Interviewer: The target is a BadM/Rrf2 family transcriptional regulator from Planctomycetota, possibly just one domain of it: MKISAKAEYACLAMFELAKRHGGPRPTQIHLVAEAQAIPSQYLVQILIQLQRAGLVRSERGAKGGYRLAREPQDISVGEVLRVIDGPLMVTRAPQPGQEGEETGGKQFREIWAEVQEAMSEVVDRRSFSDLVSMYEKEFEVKKGKNDRG

The starting design is a 75-residue minibinder: SMRALARKLINEWAPVGHETLAEAESAEETKETIDLFVEQFPYDLRSKGFSDEEVIKGIAALLRERLNEIAAALQ

The predicted pose of the binder on its target:
């Protein structure tokens, strides 16, 4: 069960764009990279992949920057992970000789499938709107404490 | 050394650029991909402390590598 570093960077990029959603300007690539500490060469590749998947769009080409192509509430974490890493797999295909119902491999495959389904449910339940809301609540709490007079 | 650091950065960027170009399905996508990488590589160099002259040398190194690949493909 692996979420790649590239998929993690893609989620950070989507989060940054979601934070800025509805702003007057698209967000330039280097600003996303700086805000979320994403290696620039991977961010360029990531944004191209996200654009092809319809999750982001460029305005005025790459020089103008990027925006989310859909509302943050309609984009789940799981969707982004699948765009970058493909289907979320817990385990490999069974090895030769381990496929029969009479081996213990079937019972473990059923357990791994349950883990995979649980993981998918967690990531598919979380939208980028949820993540921005969580971030804003944490920022509000810290700001309220700092402003306490 | 500066040459060694420039080669390291090119080696980090070139495989990602090649991979992304291999996924392009049209001349327009290819052009967009090239434009993005060409525009963003200088930002990466500057963020790592390279001067304007070093950025130009880094870009020239990428172009030289690309030209060598094209030349090899034409043989």
């Amino acid at each position: 069960m692996k979420i790649s570093a590239k998929a993690e960077y893609a989620c950070l990029a989507m989060f940054e764009l979601a934070k800025r959603h509805g702003g007057p300007r698209p967000t330039q690539i280097h600003l996303v990279a700086e805000a979320q500490a994403i290696p620039s060469q991977y961010l360029v590749q990531i944004l191209i992949q996200l654009q092809r998947a319809g999750l982001v769009r460029s305005e005025r080409g790459a020089k103008g920057g990027y925006r989310l192509a859909r509302e943050p509430q309609d984009i789940s974490v799981g969707e982004v992970l699948r765009v970058i890493d493909g289907p979320l797999m817990v385990t490999r295909a069974p090895q030769p000789g381990q496929e029969g119902e009479e081996t213990g491999g079937k019972q473990f495959r059923e357990i791994w499938a349950e883990v995979q389904e649980a993981m998918s449910e967690v990531v598919d339940r979380r939208s980028f709107s949820d993540l921005v809301s969580m971030y804003e609540k944490e920022f509000e709490v810290k700001k309220g404490k700092n402003d306490r007079g | 050394s500066m040459r060694a650091l420039a080669r390291k950065l090119i080696n980090e960027w070139a495989p990602v650029g090649h991979e992304t170009l291999a996924e392009a399905e049209s001349a327009e996508e290819t052009k967009e991909t090239i434009d993005l990488f060409v525009e963003q590589f200088p930002y990466d160099l500057r963020s790592k402390g390279f001067s304007d002259e070093e950025v130009i040398k880094g870009i020239a190194a990428l172009l030289r590598e690309r030209l060598n690949e094209i030349a090899a493909a034409l043989q």

Where do they meet?

Designer: The binder's first two helices face a mostly helical patch of the target, including Ile29, His30, the stretch from Ser40 to Arg52, and the loop at Ala62. All structures and binding effects here are computed, not measured in a laboratory.

Interviewer: Each candidate is compared with the template, the best design so far. What about glycine in place of the binder's Glu29, which forms a salt bridge with the target's Arg52?

Designer: That is expected to hurt badly, and the binder has no reliable placement. Glycine removes the charge pairing and may also loosen helix 2.

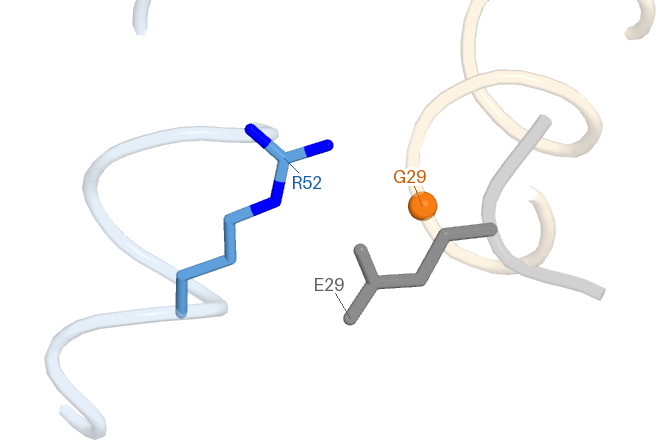
Glycine in place of Glu29, overlaid on the template's pose near Arg52, with the old side chain gray, the new residue orange and target residues blue. Dashes in these pictures mark polar contacts in a single prediction; the text follows the consensus of the predictions, so the two can differ.

Interviewer: And phenylalanine in place of Trp13, which lies against the target's Ser40 and Gln41?

Designer: A large loss is predicted, with the docking left uncertain. A smaller ring probably cannot cover the same surface.

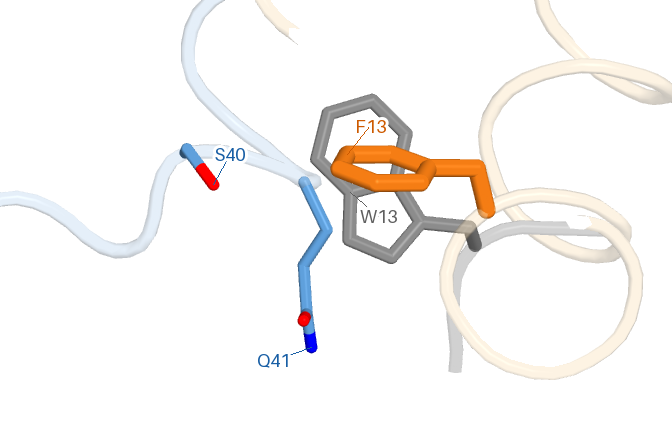
Phenylalanine in place of Trp13, beside the target's Ser40 and Gln41.

Interviewer: Suppose histidine goes in place of both Trp13 and Glu19, a hydrogen-bond partner of the target's Gln45?

Designer: The pair is expected to hurt severely, and no clear binding mode emerges. Ring surface and a hydrogen bond are both at stake, so I can't divide the blame.

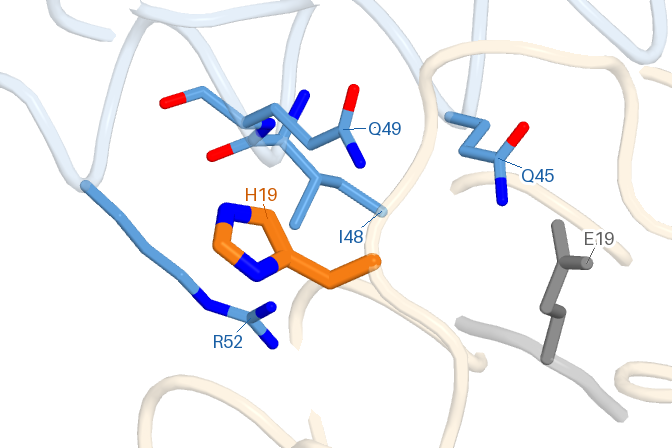
Histidine in place of Glu19, overlaid on the template's pose near the target's Gln45, Ile48, Gln49 and Arg52.

Interviewer: What of histidine in place of Glu29, Arg52's partner, with phenylalanine in place of Tyr43, which rests on the target's His30?

Designer: Predicted binding falls sharply, without a dependable pose. Losing the acid could explain it, as with glycine, but the missing hydroxyl may also matter.

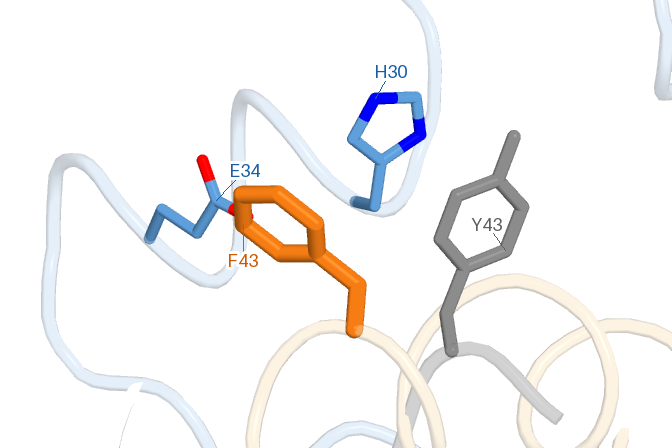
Phenylalanine in place of Tyr43, overlaid on the template's pose near the target's His30 and Glu34.

Interviewer: The binder's Glu23 also forms a salt bridge with Arg52. How does valine in place of Glu23 fare?

Designer: It is expected to hurt, though less than the earlier edits. The placement is doubtful, and valine offers nothing to pair with arginine's charge.

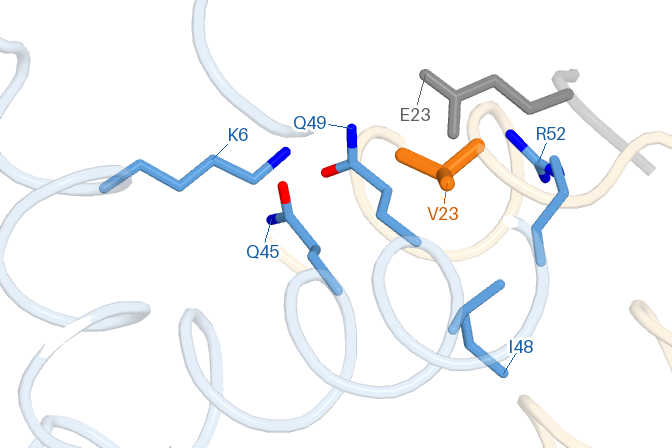
Valine in place of Glu23, with the target's Lys6, Gln45, Ile48, Gln49 and Arg52.

Interviewer: And arginine in place of Ala24, a loop residue that just grazes Arg52?

Designer: Expect it to hurt considerably. The complex is unresolved, but a bulky positive group near the target's own arginine plausibly repels it.

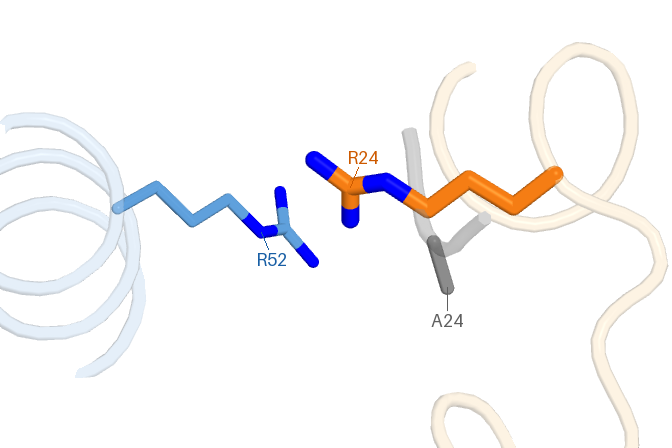
Arginine in place of Ala24, overlaid on the template's pose near the target's Arg52.

Interviewer: Take glycine in place of Glu19, Gln45's partner, with alanine in place of Leu36, which leans on the target's Ile48 and Ala62.

Designer: Together they are expected to do major harm, leaving no trustworthy arrangement. Both polar bonding and hydrophobic bulk are stripped away, and either could be responsible.

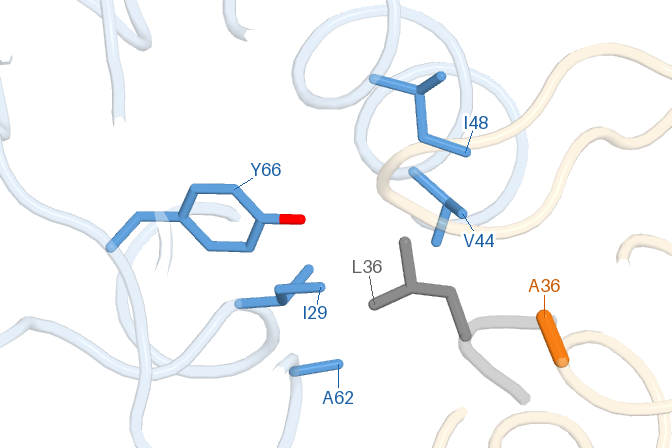
Alanine in place of Leu36, overlaid on the template's pose near the target's Ile29, Val44, Ile48, Ala62 and Tyr66.

Interviewer: What about proline in place of Ala27 and alanine in place of Gly58? Neither old residue keeps any contact with the target.

Designer: They are expected to help greatly, and this candidate becomes the template. The new residues don't engage the target either, so contacts don't explain the gain. Proline may steady the start of helix 2, and alanine favors helix 3 more than glycine does, but neither edit can be credited alone.

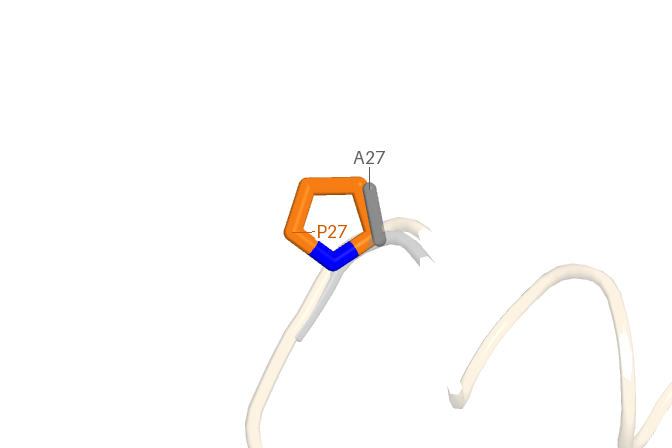
Proline in place of Ala27, with no target residue close enough to draw.

Interviewer: On that template, what does glutamate do in place of Gln40, which sits against the target's Ile29 and Val44?

Designer: It is expected to hurt a great deal. Glutamate keeps those contacts, but the binder's Thr20 loses the target's Ile48, and Glu23 loses its salt bridge with Arg52. A charge beside hydrophobic residues may shift the whole binder.

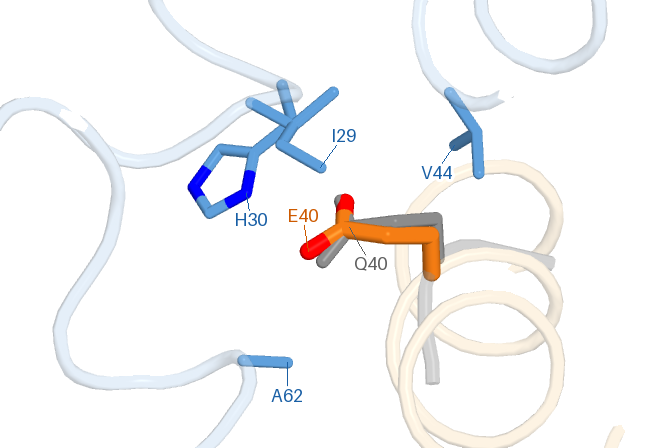
Glutamate in place of Gln40, among the target's Ile29, His30, Val44 and Ala62.

Interviewer: And arginine in place of Glu19, the residue bonded to Gln45?

Designer: The prediction is a steep decline, with no settled pose. Arginine's side chain cannot accept a hydrogen bond as glutamate's does, which may be the problem.

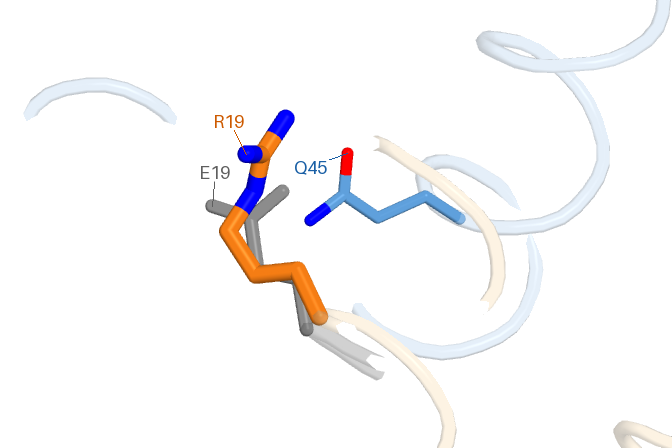
Arginine in place of Glu19, beside the target's Gln45.

Interviewer: How about arginine in place of Glu12, which only brushes the target's Gln41?

Designer: That is expected to hurt heavily, and the docking becomes unreliable. So faint a contact hardly explains it, though charge reversal or added length might.

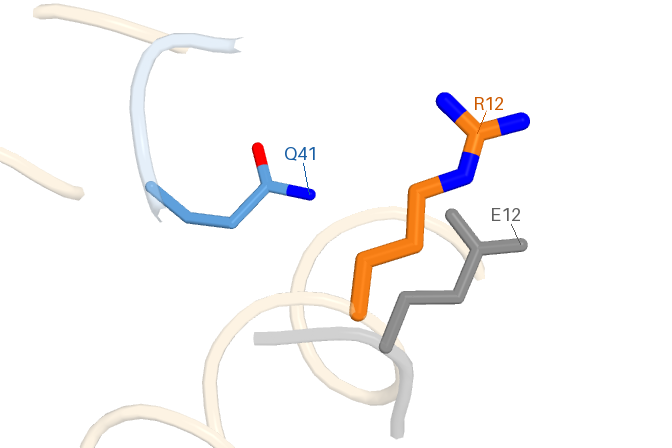
Arginine in place of Glu12, beside the target's Gln41.

Interviewer: Then methionine in place of Glu12, by Gln41, with arginine in place of Glu29, opposite Arg52?

Designer: Modelled binding is much weaker, and the placement unclear. Turning a salt bridge into a meeting of like charges is a likely cause, although methionine's part is unknown.

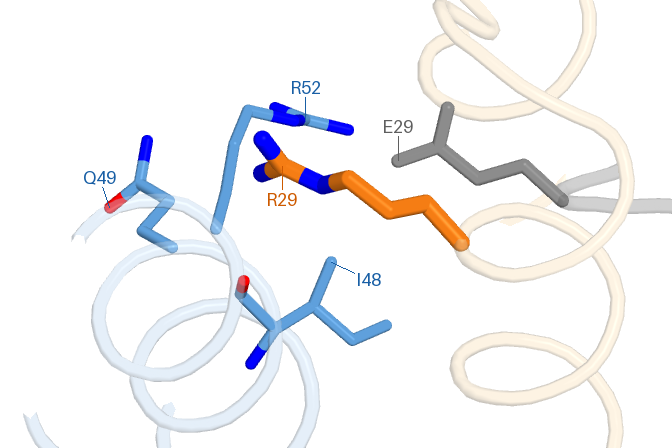
Arginine in place of Glu29, overlaid on the template's pose near the target's Ile48, Gln49 and Arg52.

Interviewer: What happens with tyrosine in place of Gln40, against the target's Ile29 and Val44?

Designer: It is expected to hurt markedly. No convincing complex forms, perhaps because the ring is too bulky for that space.

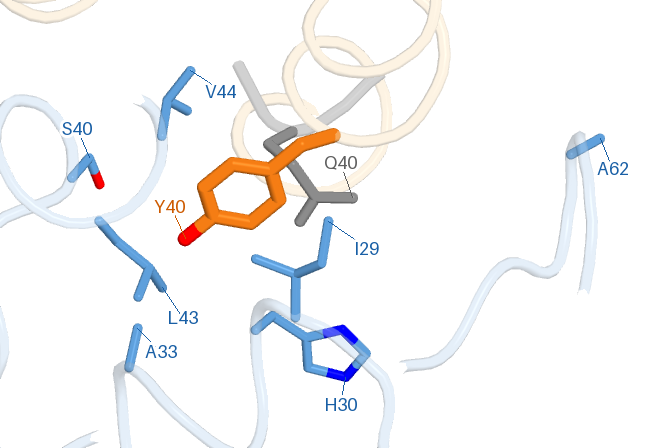
Tyrosine in place of Gln40, with target residues including Ile29, His30, Leu43 and Val44.

Interviewer: And methionine in place of that same Gln40, with tyrosine in place of Ala24, at the fringe of Arg52?

Designer: A large drop is predicted, with the binder's position in doubt. Methionine lacks glutamine's polar amide and tyrosine may crowd the loop, but their effects can't be separated.

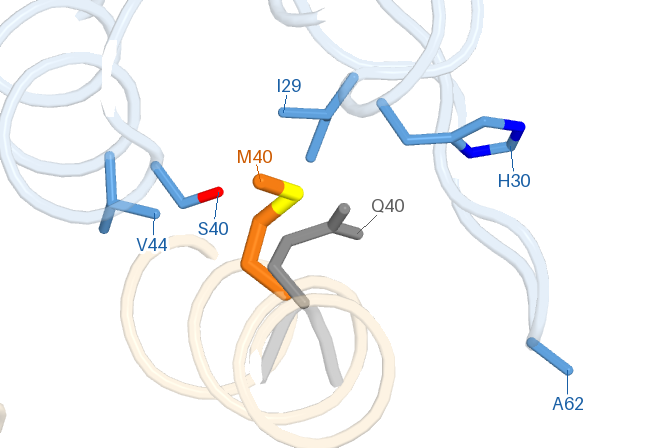
Methionine in place of Gln40, among the target's Ile29, His30, Ser40, Val44 and Ala62.

Interviewer: What about glutamine in place of Glu39, which lies against the target's Ala62?

Designer: This is expected to hurt substantially. Glutamine just skims the target's Lys63, while the Thr20 contact with Ile48 and the Glu23 salt bridge disappear. The acid's attraction to that lysine may have helped orient the binder.

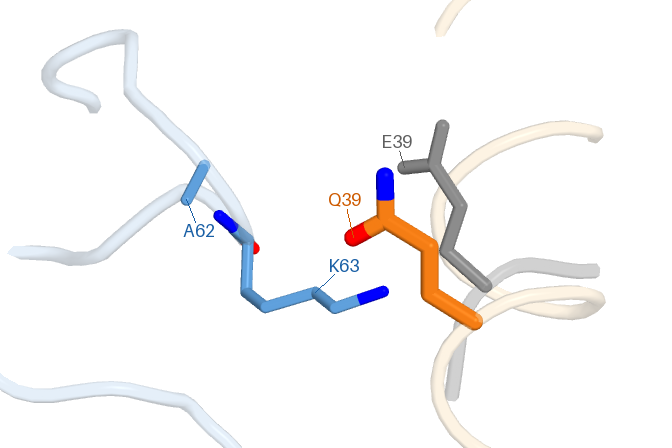
Glutamine in place of Glu39, beside the target's Ala62 and Lys63.

Interviewer: And asparagine in place of Thr20, which hydrogen-bonds to the target's Gln45 and touches Ile48?

Designer: The computed outcome is far poorer. Asparagine still meets Gln45, but loses the hydrogen bond and the Ile48 contact. Threonine's hydroxyl and methyl seem to suit these polar and hydrophobic neighbors at once.

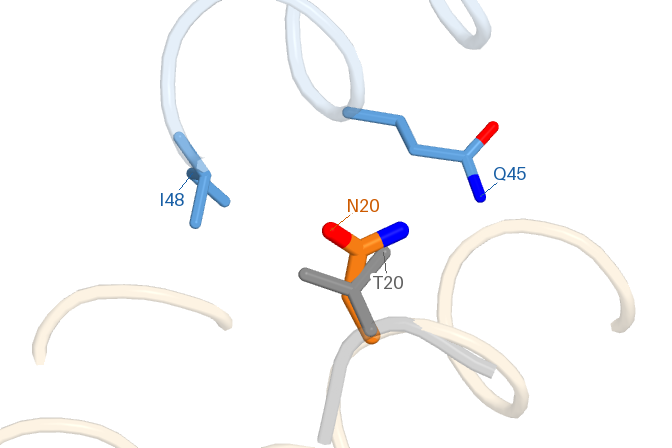
Asparagine in place of Thr20, beside the target's Gln45 and Ile48.

Interviewer: Consider tyrosine in place of Gln40, by Ile29 and Val44, with asparagine in place of Tyr43, by His30.

Designer: They are expected to hurt badly, with no firm pose. Tyrosine at 40 does that alone, so this says little about asparagine.

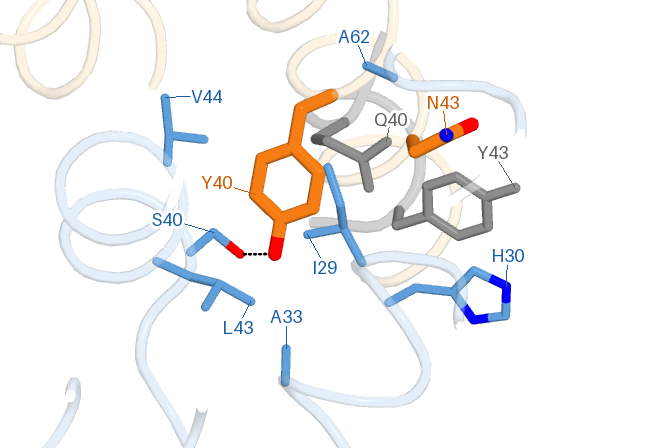
Tyrosine in place of Gln40 and asparagine in place of Tyr43, with target residues including Ile29, His30 and Val44.

Interviewer: What of lysine in place of Pro15, a helix 1 residue with no lasting target contact?

Designer: It is expected to help, and this candidate becomes the template, keeping Pro27 and Ala58. Lysine makes no consistent contact either. Proline interrupts a helix's backbone hydrogen bonds, so replacing it may steady the helix that presents Trp13 and Val16.

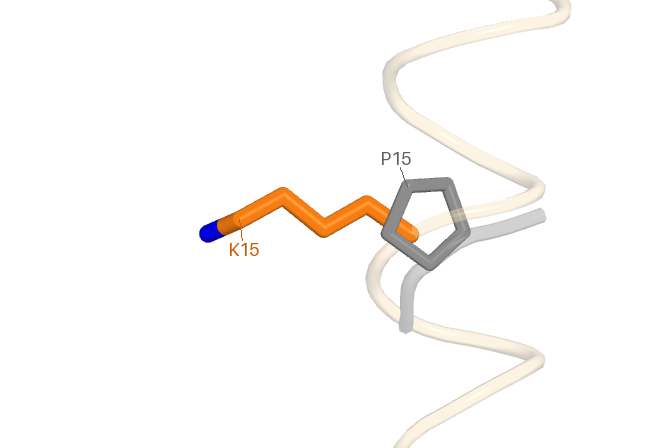
Lysine in place of Pro15, with no target residue close enough to draw.

Interviewer: And aspartate in place of Glu12, at the edge of Gln41, with histidine in place of Tyr43, on His30?

Designer: Predicted binding is essentially unchanged, so the template stays. Both new residues keep the old contacts, while the binder's Trp13 gains the target's Val44 and its Asp44 gains Ser40. Keeping an acid and an aromatic ring may suffice, though the edits could offset each other.

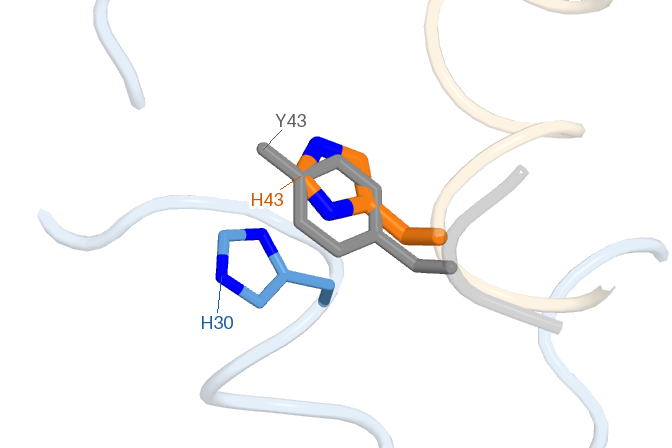
Histidine in place of Tyr43, beside the target's His30.

Interviewer: Which design comes out best overall?

Designer: The one carrying Lys15, Pro27 and Ala58: SMRALARKLINEWAKVGHETLAEAESPEETKETIDLFVEQFPYDLRSKGFSDEEVIKAIAALLRERLNEIAAALQ

It is predicted to bind far better than the start, with a confidently modelled interface, although none of those residues holds a contact with the target.

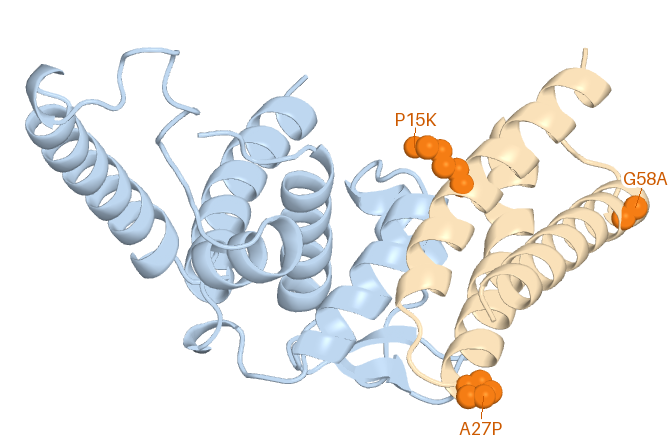
The final complex, with the target pale blue, the binder pale orange and the side chains that differ from the start as orange spheres.

Interviewer: So what does this target want from a binder?

Designer: On helix 1, the predictions favor tryptophan at 13 against the target's Ser40 and Gln41, glutamate at 19 bonding to Gln45, and threonine at 20 spanning Gln45 and Ile48. Near Arg52 they favor acids at 23 and 29, although in the final model Glu23 bonds through its backbone and Glu29 supplies the salt bridge.

On helix 2, they favor glutamate at 39 and a neutral glutamine at 40, which in the final model touches the target's Ile29 and Val44 and hydrogen-bonds to His30's backbone. Either tyrosine or histidine at 43 appears to suit His30. The binder's Val16 covers Gln41, Tyr42 and Gln45, while Thr33, Leu36 and Phe37 cover the hydrophobic patch around Val44 and Ile48, though none of these is edited alone.

The predictions argue against arginine at 12, 19 or 24, a smaller ring at 13, and an acid or bulky ring at 40. What they favor is keeping the contact residues and choosing, away from the interface, residues likely to steady the helices behind them.